# Designing a nanobody against a Chlamydiota ferredoxin-type protein

The target is a 2Fe-2S ferredoxin-type domain-containing protein from Chlamydiota.

Target sequence: MVKIKFHQAQKELNVSSGSEFLDIPGLPIQFGCKHGTCGTCSIRILCGMENLTKISPREGQTLKQKDLDPTHRLACQCAINGPVEIF

Starting nanobody, numbered sequentially along the chain: QVQLVESGGGLVQPGGSLRLSCAASGFTLSDYYTYWVRQAPGKGPEWLSHMGAKKGSTKYTDSVKGRFTISRDNAKNTLYLQMNSLKPDDTAVYYCVAADAKDYTDPYWGQGTQVTVSS

Modelled complex:
Amino acid sequence: MVKIKFHQAQKELNVSSGSEFLDIPGLPIQFGCKHGTCGTCSIRILCGMENLTKISPREGQTLKQKDLDPTHRLACQCAINGPVEIF
Amino acid sequence: QVQLVESGGGLVQPGGSLRLSCAASGFTLSDYYTYWVRQAPGKGPEWLSHMGAKKGSTKYTDSVKGRFTISRDNAKNTLYLQMNSLKPDDTAVYYCVAADAKDYTDPYWGQGTQVTVSS
């Protein structure tokens, strides 16, 4: 089990390693296109960035186009493989 | 050895000003995304402001926009946060953070410096 902590939402969950954010119920995250193009699911990572799925060039390009600095990830493109804390 | 060292915190009255400094060693700040985070008692960490690598583009969270200014002195390898019009709600430990966006790994953190805004 790995921990996900949302500091601003004051929420904490334990999920199986390898779980995709799209498949985890009850996250305080708004999902849109789910294809990494709209930016609606953006989250700012406090720590544990290396515990998320490697960022693809497309996700990185979408973040840039949406003016989201590199502390962000698109949750719809992530699985969690270790502890992660989100702002 | 990579190190970030914050200084400049202290006690200040409401409406006052402080300038925080963050001296970096072991790496070049202008190659990194650098930012300030604060943590008030009983609250989660709050991202405040960042400065982008190279050109140094800046962004601010709404609660500090217009009152705080982030800057960087590349010759001194130092990041600054000028804090004006301070309010009691600004009381927190302030952290300097540096992230290498190319690798998407955990960032480097300073030890934090306490800022207390009180009459």
């Amino acid at each position: 089990m790995v921990k996900i902590k949302f500091h601003q939402a004051q929420k904490e969950l334990n999920v199986s390693s390898g779980s995709e954010f799209l498949d985890i119920p009850g996250l305080p995250i708004q999902f849109g296109c789910k294809h990494g193009t709209c930016g609606t699911c953006s989250i700012r990572i406090l720590c544990g960035m290396e515990n998320l799925t490697k960022i693809s060039p497309r996700e990185g390009q979408t973040l840039k186009q949406k003016d989201l600095d590199p502390t962000h990830r698109l949750a719809c493109q992530c699985a969690i493989n270790g502890p992660v804390e989100i702002f | 050895q990579v190190q970030l060292v914050e200084s400049g915190g202290g006690l200040v009255q409401p409406g006052g000003s402080l300038r925080l400094s963050c001296a970096a060693s072991g790496f070049t700040l202008s190659d990194y995304y650098t930012y300030w985070v604060r943590q008030a008692p009983g609250k989660g960490p709050e991202w405040l402001s960042h400065m982008g690598a190279k050109k140094g583009s800046t962004k601010y969270t709404d609660s500090v926009k217009g009152r705080f200014t982030i800057s960087r002195d590349n010759a001194k390898n130092t990041l600054y946060l000028q804090m004006n019009s301070l309010k009691p709600d600004d009381t927190a430990v302030y952290y300097c953070v540096a992230a290498d966006a190319k690798d998407y790994t955990d960032p480097y953190w300073g030890q934090g410096t306490q800022v207390t805004v009180s009459s």

All structures and effects on binding are computed estimates, and none has been tested by experiment.

1. What do T34N, D103Y and P107I do to the starting nanobody? Prediction: Affinity rises, and this becomes the parent, the design that later mutations build on. In CDR3, P107 only grazes target L46, whereas I107 rests against target I45 and M49, a plausible hydrophobic gain. Positions 34 and 103 make no lasting contact before or after. The pose also shifts, giving binder Y35 a hydrogen bond to target D69, so no single mutation can take the credit.

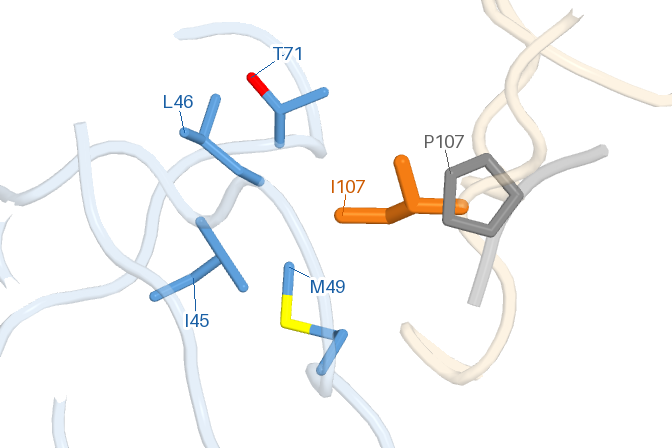
P107I beside target I45, L46, M49 and T71, with the old side chain gray, the new one orange and target residues blue. Throughout, dashed lines are the polar contacts of just the one model drawn; the discussion ignores those that don't recur across predictions.

2. How does the parent respond to T105S and D106P in CDR3? Prediction: The variant binds better and is carried forward. D106 has no stable contact in the parent, while P106 lies against target E50; position 105 stays peripheral. Removing a negative charge near that glutamate may help, as may stiffening the loop.

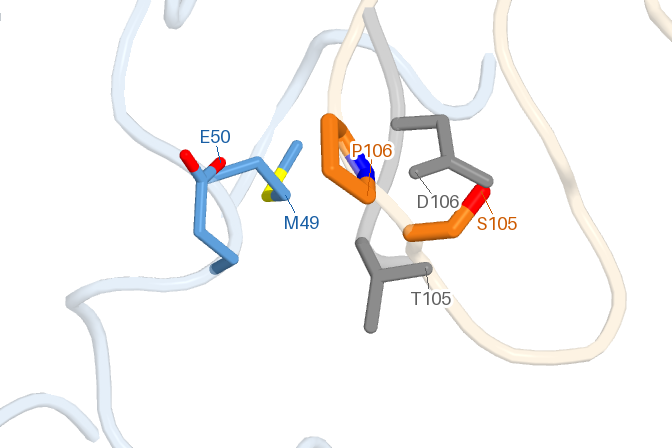
T105S and D106P with target M49 and E50.

3. What follows from S57T in CDR2 and Y104A in CDR3? Prediction: Affinity is about the same, so the parent stays. Position 57 is out of contact either way. Alanine gives up Y104's contacts with target M49, I55, L63, P70 and R73, but binder Y103 moves onto the first three. The neighboring ring probably compensates on this largely hydrophobic patch.

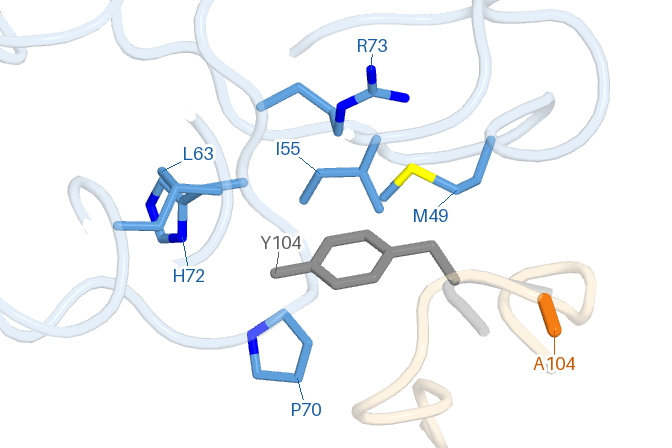
Y104A with target M49, I55, L63, P70, H72 and R73.

4. What is the effect of G52S in CDR2 with D100S and K102D in CDR3? Prediction: Affinity is higher, making this the new parent. Positions 52 and 102 remain clear of the target, and 100 still only brushes its P70. Yet binder Y103 gains target M49, I55 and L63 as Y104 leaves M49 and I55. The benefit may come indirectly, through the shape of the loop.

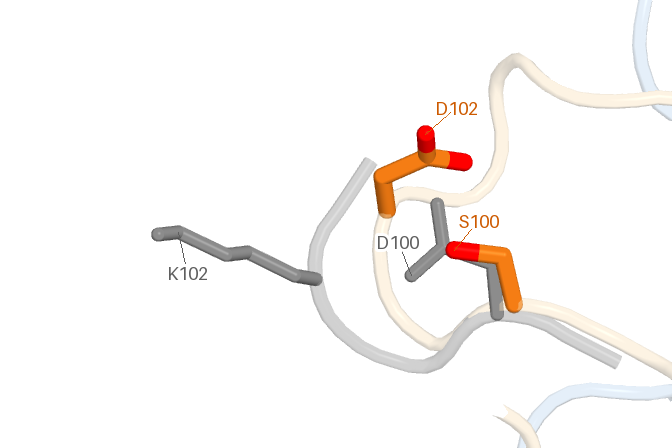
D100S and K102D, with no target residue near enough to draw.

5. Does S105T alone matter? Prediction: It is harmless but brings no gain, and the parent keeps serine. Both side chains merely skim target M49, so the extra methyl group appears to have little to engage.

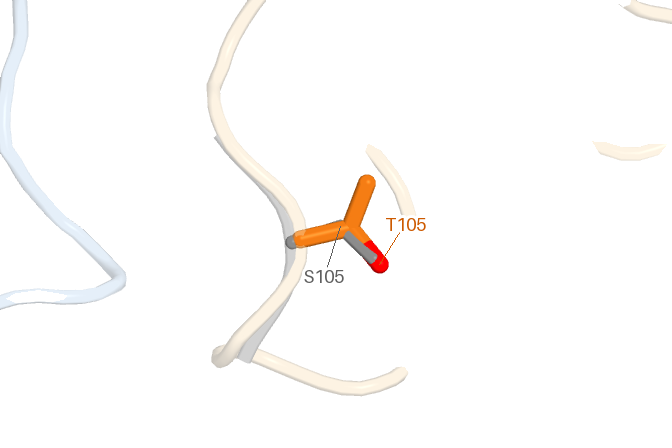
S105T, with no target residue near enough to draw.

6. How do A101S, Y104W and S105L fare in CDR3? Prediction: The variant binds worse and is dropped. A101 sits against target P70, a contact that fades with the more polar serine. Y104 now leans on target K54, whereas tryptophan only grazes target E50, and L105 remains marginal. The added bulk finds no new surface, though the cost cannot be assigned to one mutation.

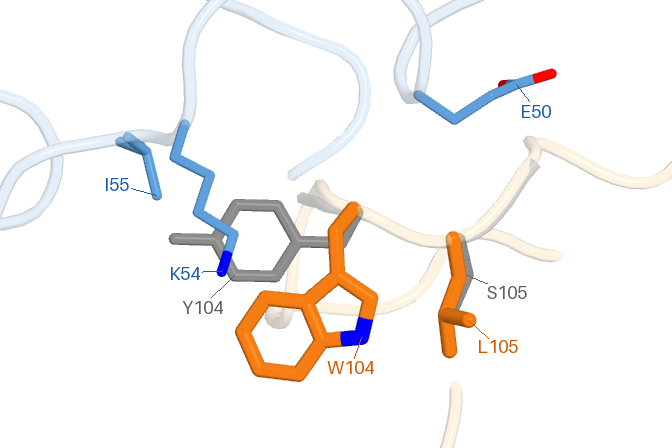
Y104W and S105L with target E50, K54 and I55.

7. What happens with Y35P in CDR1, plus S100A and Y104R? Prediction: Affinity falls, and the parent stands. Proline loses Y35's hydrogen bond to target D69 and its packing against D69 and T71, although binder Y33 picks up the bond and the T71 contact. R104 puts a positive charge beside target K54, while position 100 stays marginal. Both the lost tyrosine and charge repulsion could contribute.

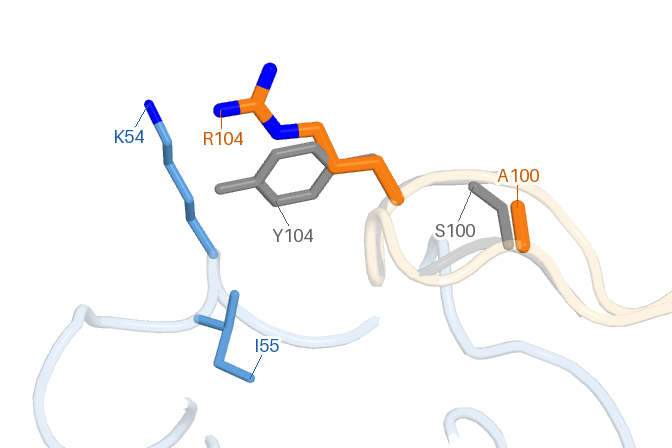
Y104R and S100A with target K54 and I55.

8. Where does Y33I in CDR1, combined with Y104L and S105M, lead? Prediction: The variant binds far worse and is set aside. It has no reliable modeled pose, so its contacts are unknown. In the parent, Y33 covers target D69 and P70, Y104 meets target K54, and S105 is peripheral. Losing the flat ring at 33 is one possible cause.

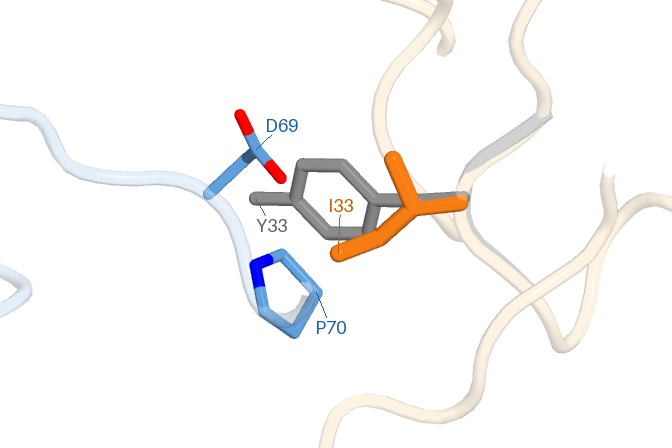
Y33I with target D69 and P70, the variant overlaid on the parent's pose.

9. What about S100T and I107L? Prediction: Affinity is much lower, so neither is kept. Leucine retains target M49 and T71 but loses I45, and T100, like serine, only brushes target P70. Binder A101 leaves P70, and Y103 trades target M49 for D69 and a hydrogen bond to L68's backbone. Side-chain branching at either mutated position may govern how CDR3 settles.

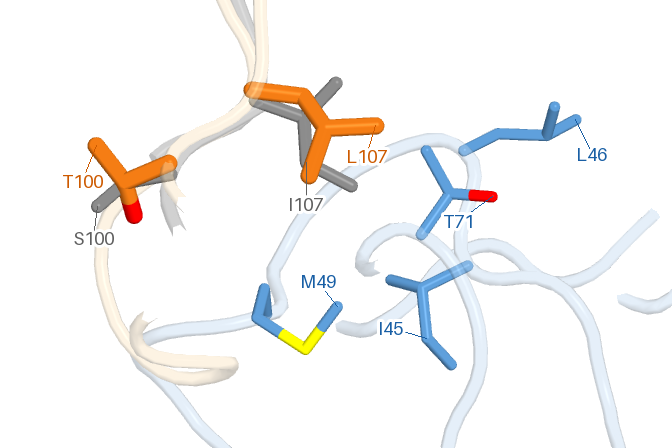
I107L and S100T with target I45, L46, M49 and T71.

10. What does Y103N do by itself? Prediction: It is harmful, and tyrosine stays. Y103 spans target M49, I55, L63, P70 and R73. Asparagine keeps I55 and P70 and hydrogen-bonds to the target backbone at P70 and H72, while binder A101 slips off P70. The new polar bonds apparently cannot replace the ring's broad coverage.

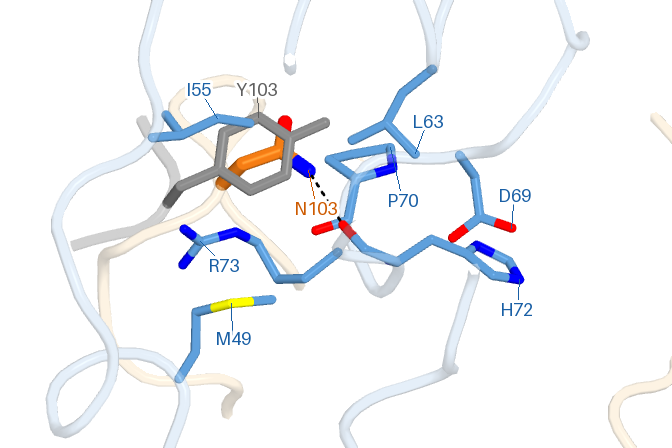
Y103N with target M49, I55, L63, D69, P70, H72 and R73.

11. How does pairing Y35A with Y103S turn out? Prediction: The pair binds worse, leaving the parent in place. A35 no longer reaches target D69 or T71, and binder Y33 again steps in. S103 keeps target M49 and I55, bonding to the latter's backbone, but loses L63, P70 and R73. As in rounds 7 and 10, smaller residues seem to be poor substitutes for these tyrosines.

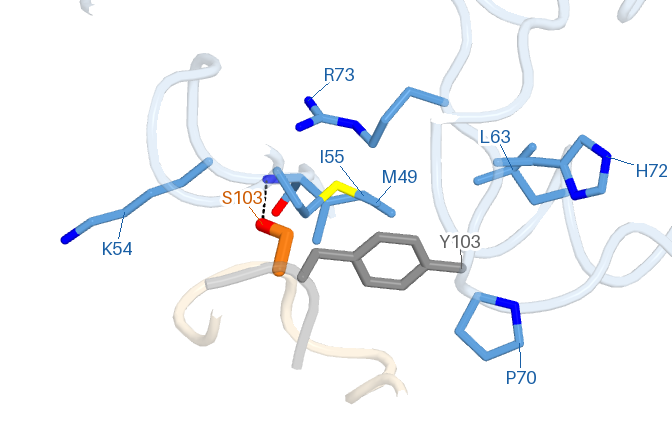
Y103S with target M49, K54, I55, L63, P70, H72 and R73.

12. What does Y104A do alone in the present parent? Prediction: Affinity rises, and the variant becomes the parent. Tyrosine's contact with target K54 gives way to a faint touch on E50, which does not explain the gain. Unlike in round 3, binder Y103 already occupies the hydrophobic patch, so a second ring may simply hinder the loop.

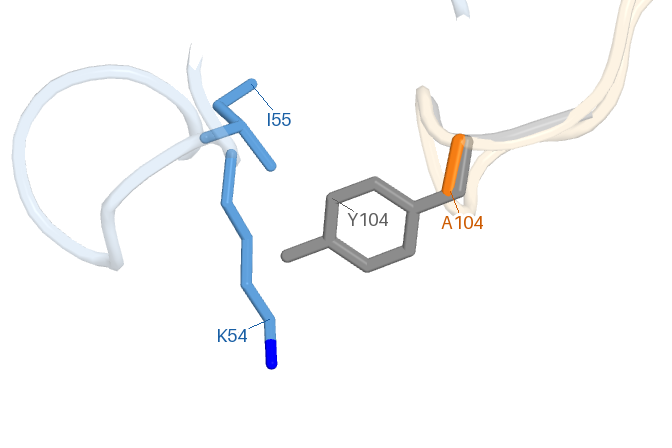
Y104A with target K54 and I55.

13. What comes of Y33F, S100I and I107Q? Prediction: Affinity falls sharply, and the parent is retained. F33 keeps target P70 but loses D69, and I100 makes no lasting contact. Q107 only skims target residues 45 to 48, giving up isoleucine's hold on I45, M49 and T71. In the binder framework, W47 loses target L46 and T71, and W109 its hydrogen bond to L46's backbone. A polar residue at 107 probably suits this site poorly, though it is not tested alone.

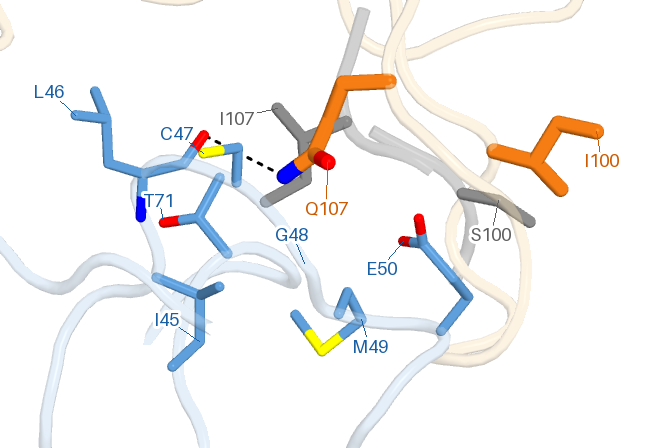
I107Q and S100I with target I45, L46, C47, G48, M49, E50 and T71.

14. How do Y35R and P106I affect binding? Prediction: They are very harmful together and are discarded. No trustworthy pose emerges. The mutations remove Y35, which engages target D69 and T71, and P106, which meets target E50. Arginine could in principle pair with D69, but it may fit poorly where the ring lies, and losing proline may loosen CDR3.

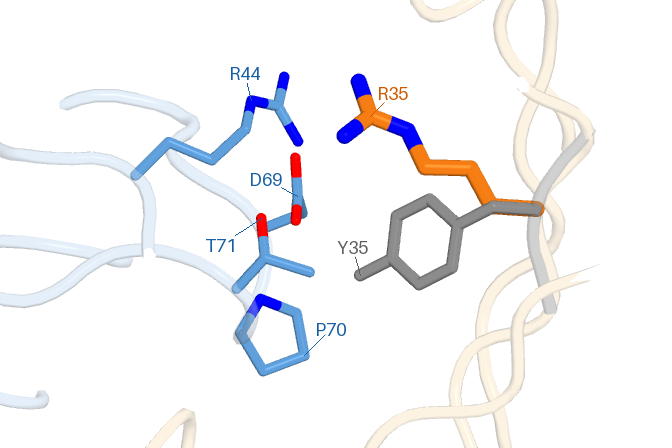
Y35R with target R44, D69, P70 and T71, the variant overlaid on the parent's pose.

15. What results from Y33W with K59N in CDR2? Prediction: Affinity is essentially unchanged, as is the parent. Tryptophan covers target D69 and P70 as tyrosine does, while asparagine forfeits K59's salt bridge to target D67. Either that bridge contributes little or the larger ring offsets its loss.

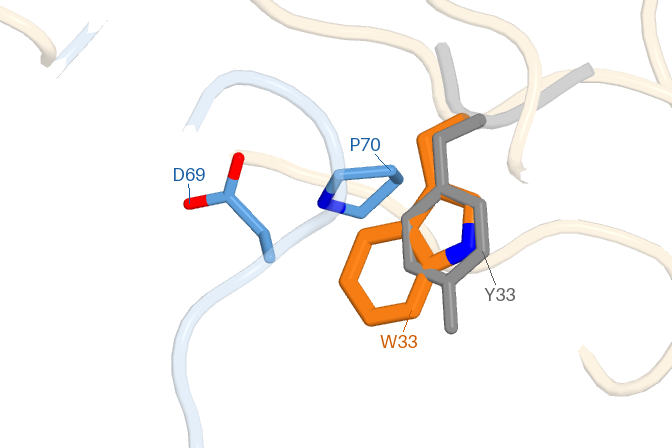
Y33W with target D69 and P70.

16. What if S100D and I107P restore two starting residues? Prediction: The variant binds far worse and is not kept. Its pose is too uncertain to interpret. In the parent, S100 hardly meets target P70, whereas I107 engages target I45, M49 and T71. Since D100 coexists with I107 in earlier parents, proline is the likelier cause.

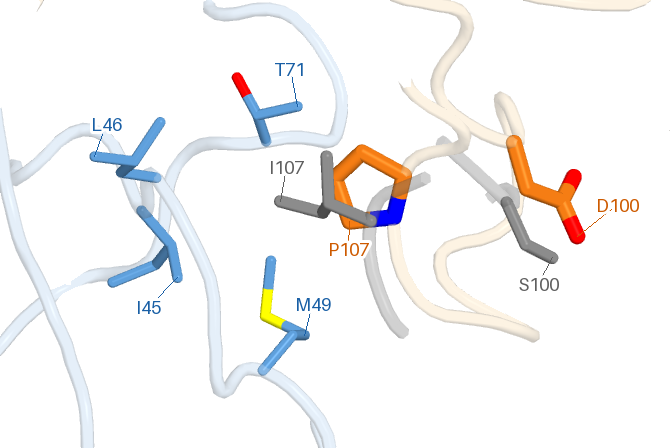
I107P and S100D with target I45, L46, M49 and T71.

The best design comes from round 12 and is predicted to bind far better than the start, with a confidently modeled interface. It carries T34N, G52S, D100S, K102D, D103Y, Y104A, T105S, D106P and P107I.

Its sequence: QVQLVESGGGLVQPGGSLRLSCAASGFTLSDYYNYWVRQAPGKGPEWLSHMSAKKGSTKYTDSVKGRFTISRDNAKNTLYLQMNSLKPDDTAVYYCVAASADYASPIYWGQGTQVTVSS

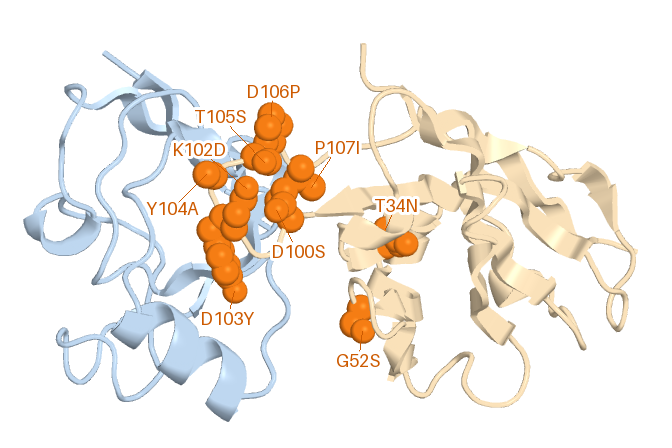
The whole final complex, with the target pale blue, the binder pale orange and side chains that differ from the start as orange spheres.

The predictions favor a binder that covers the target's hydrophobic surface with CDR3: tyrosine at 103 across target M49, I55, L63, P70 and R73, and isoleucine at 107 against I45, M49 and T71. Around these, they favor alanine at 104, A101 against target P70 and P106 against target E50. Target D69 and its neighbors suit aromatic residues in CDR1, with tyrosine or tryptophan at 33 and a hydrogen-bonding tyrosine at 35. Binder framework residues P45, W47 and W109 complete the interface around target R44, L46, T71 and F87, while K59's salt bridge may be dispensable.

The predictions argue against small polar residues at binder position 103, bulk at 104 once Y103 is seated, and replacing Y35 or I107. Those last two warnings rest on combined mutations, and every replacement of I107 also changes S100, so the cautious choice is to keep that serine too.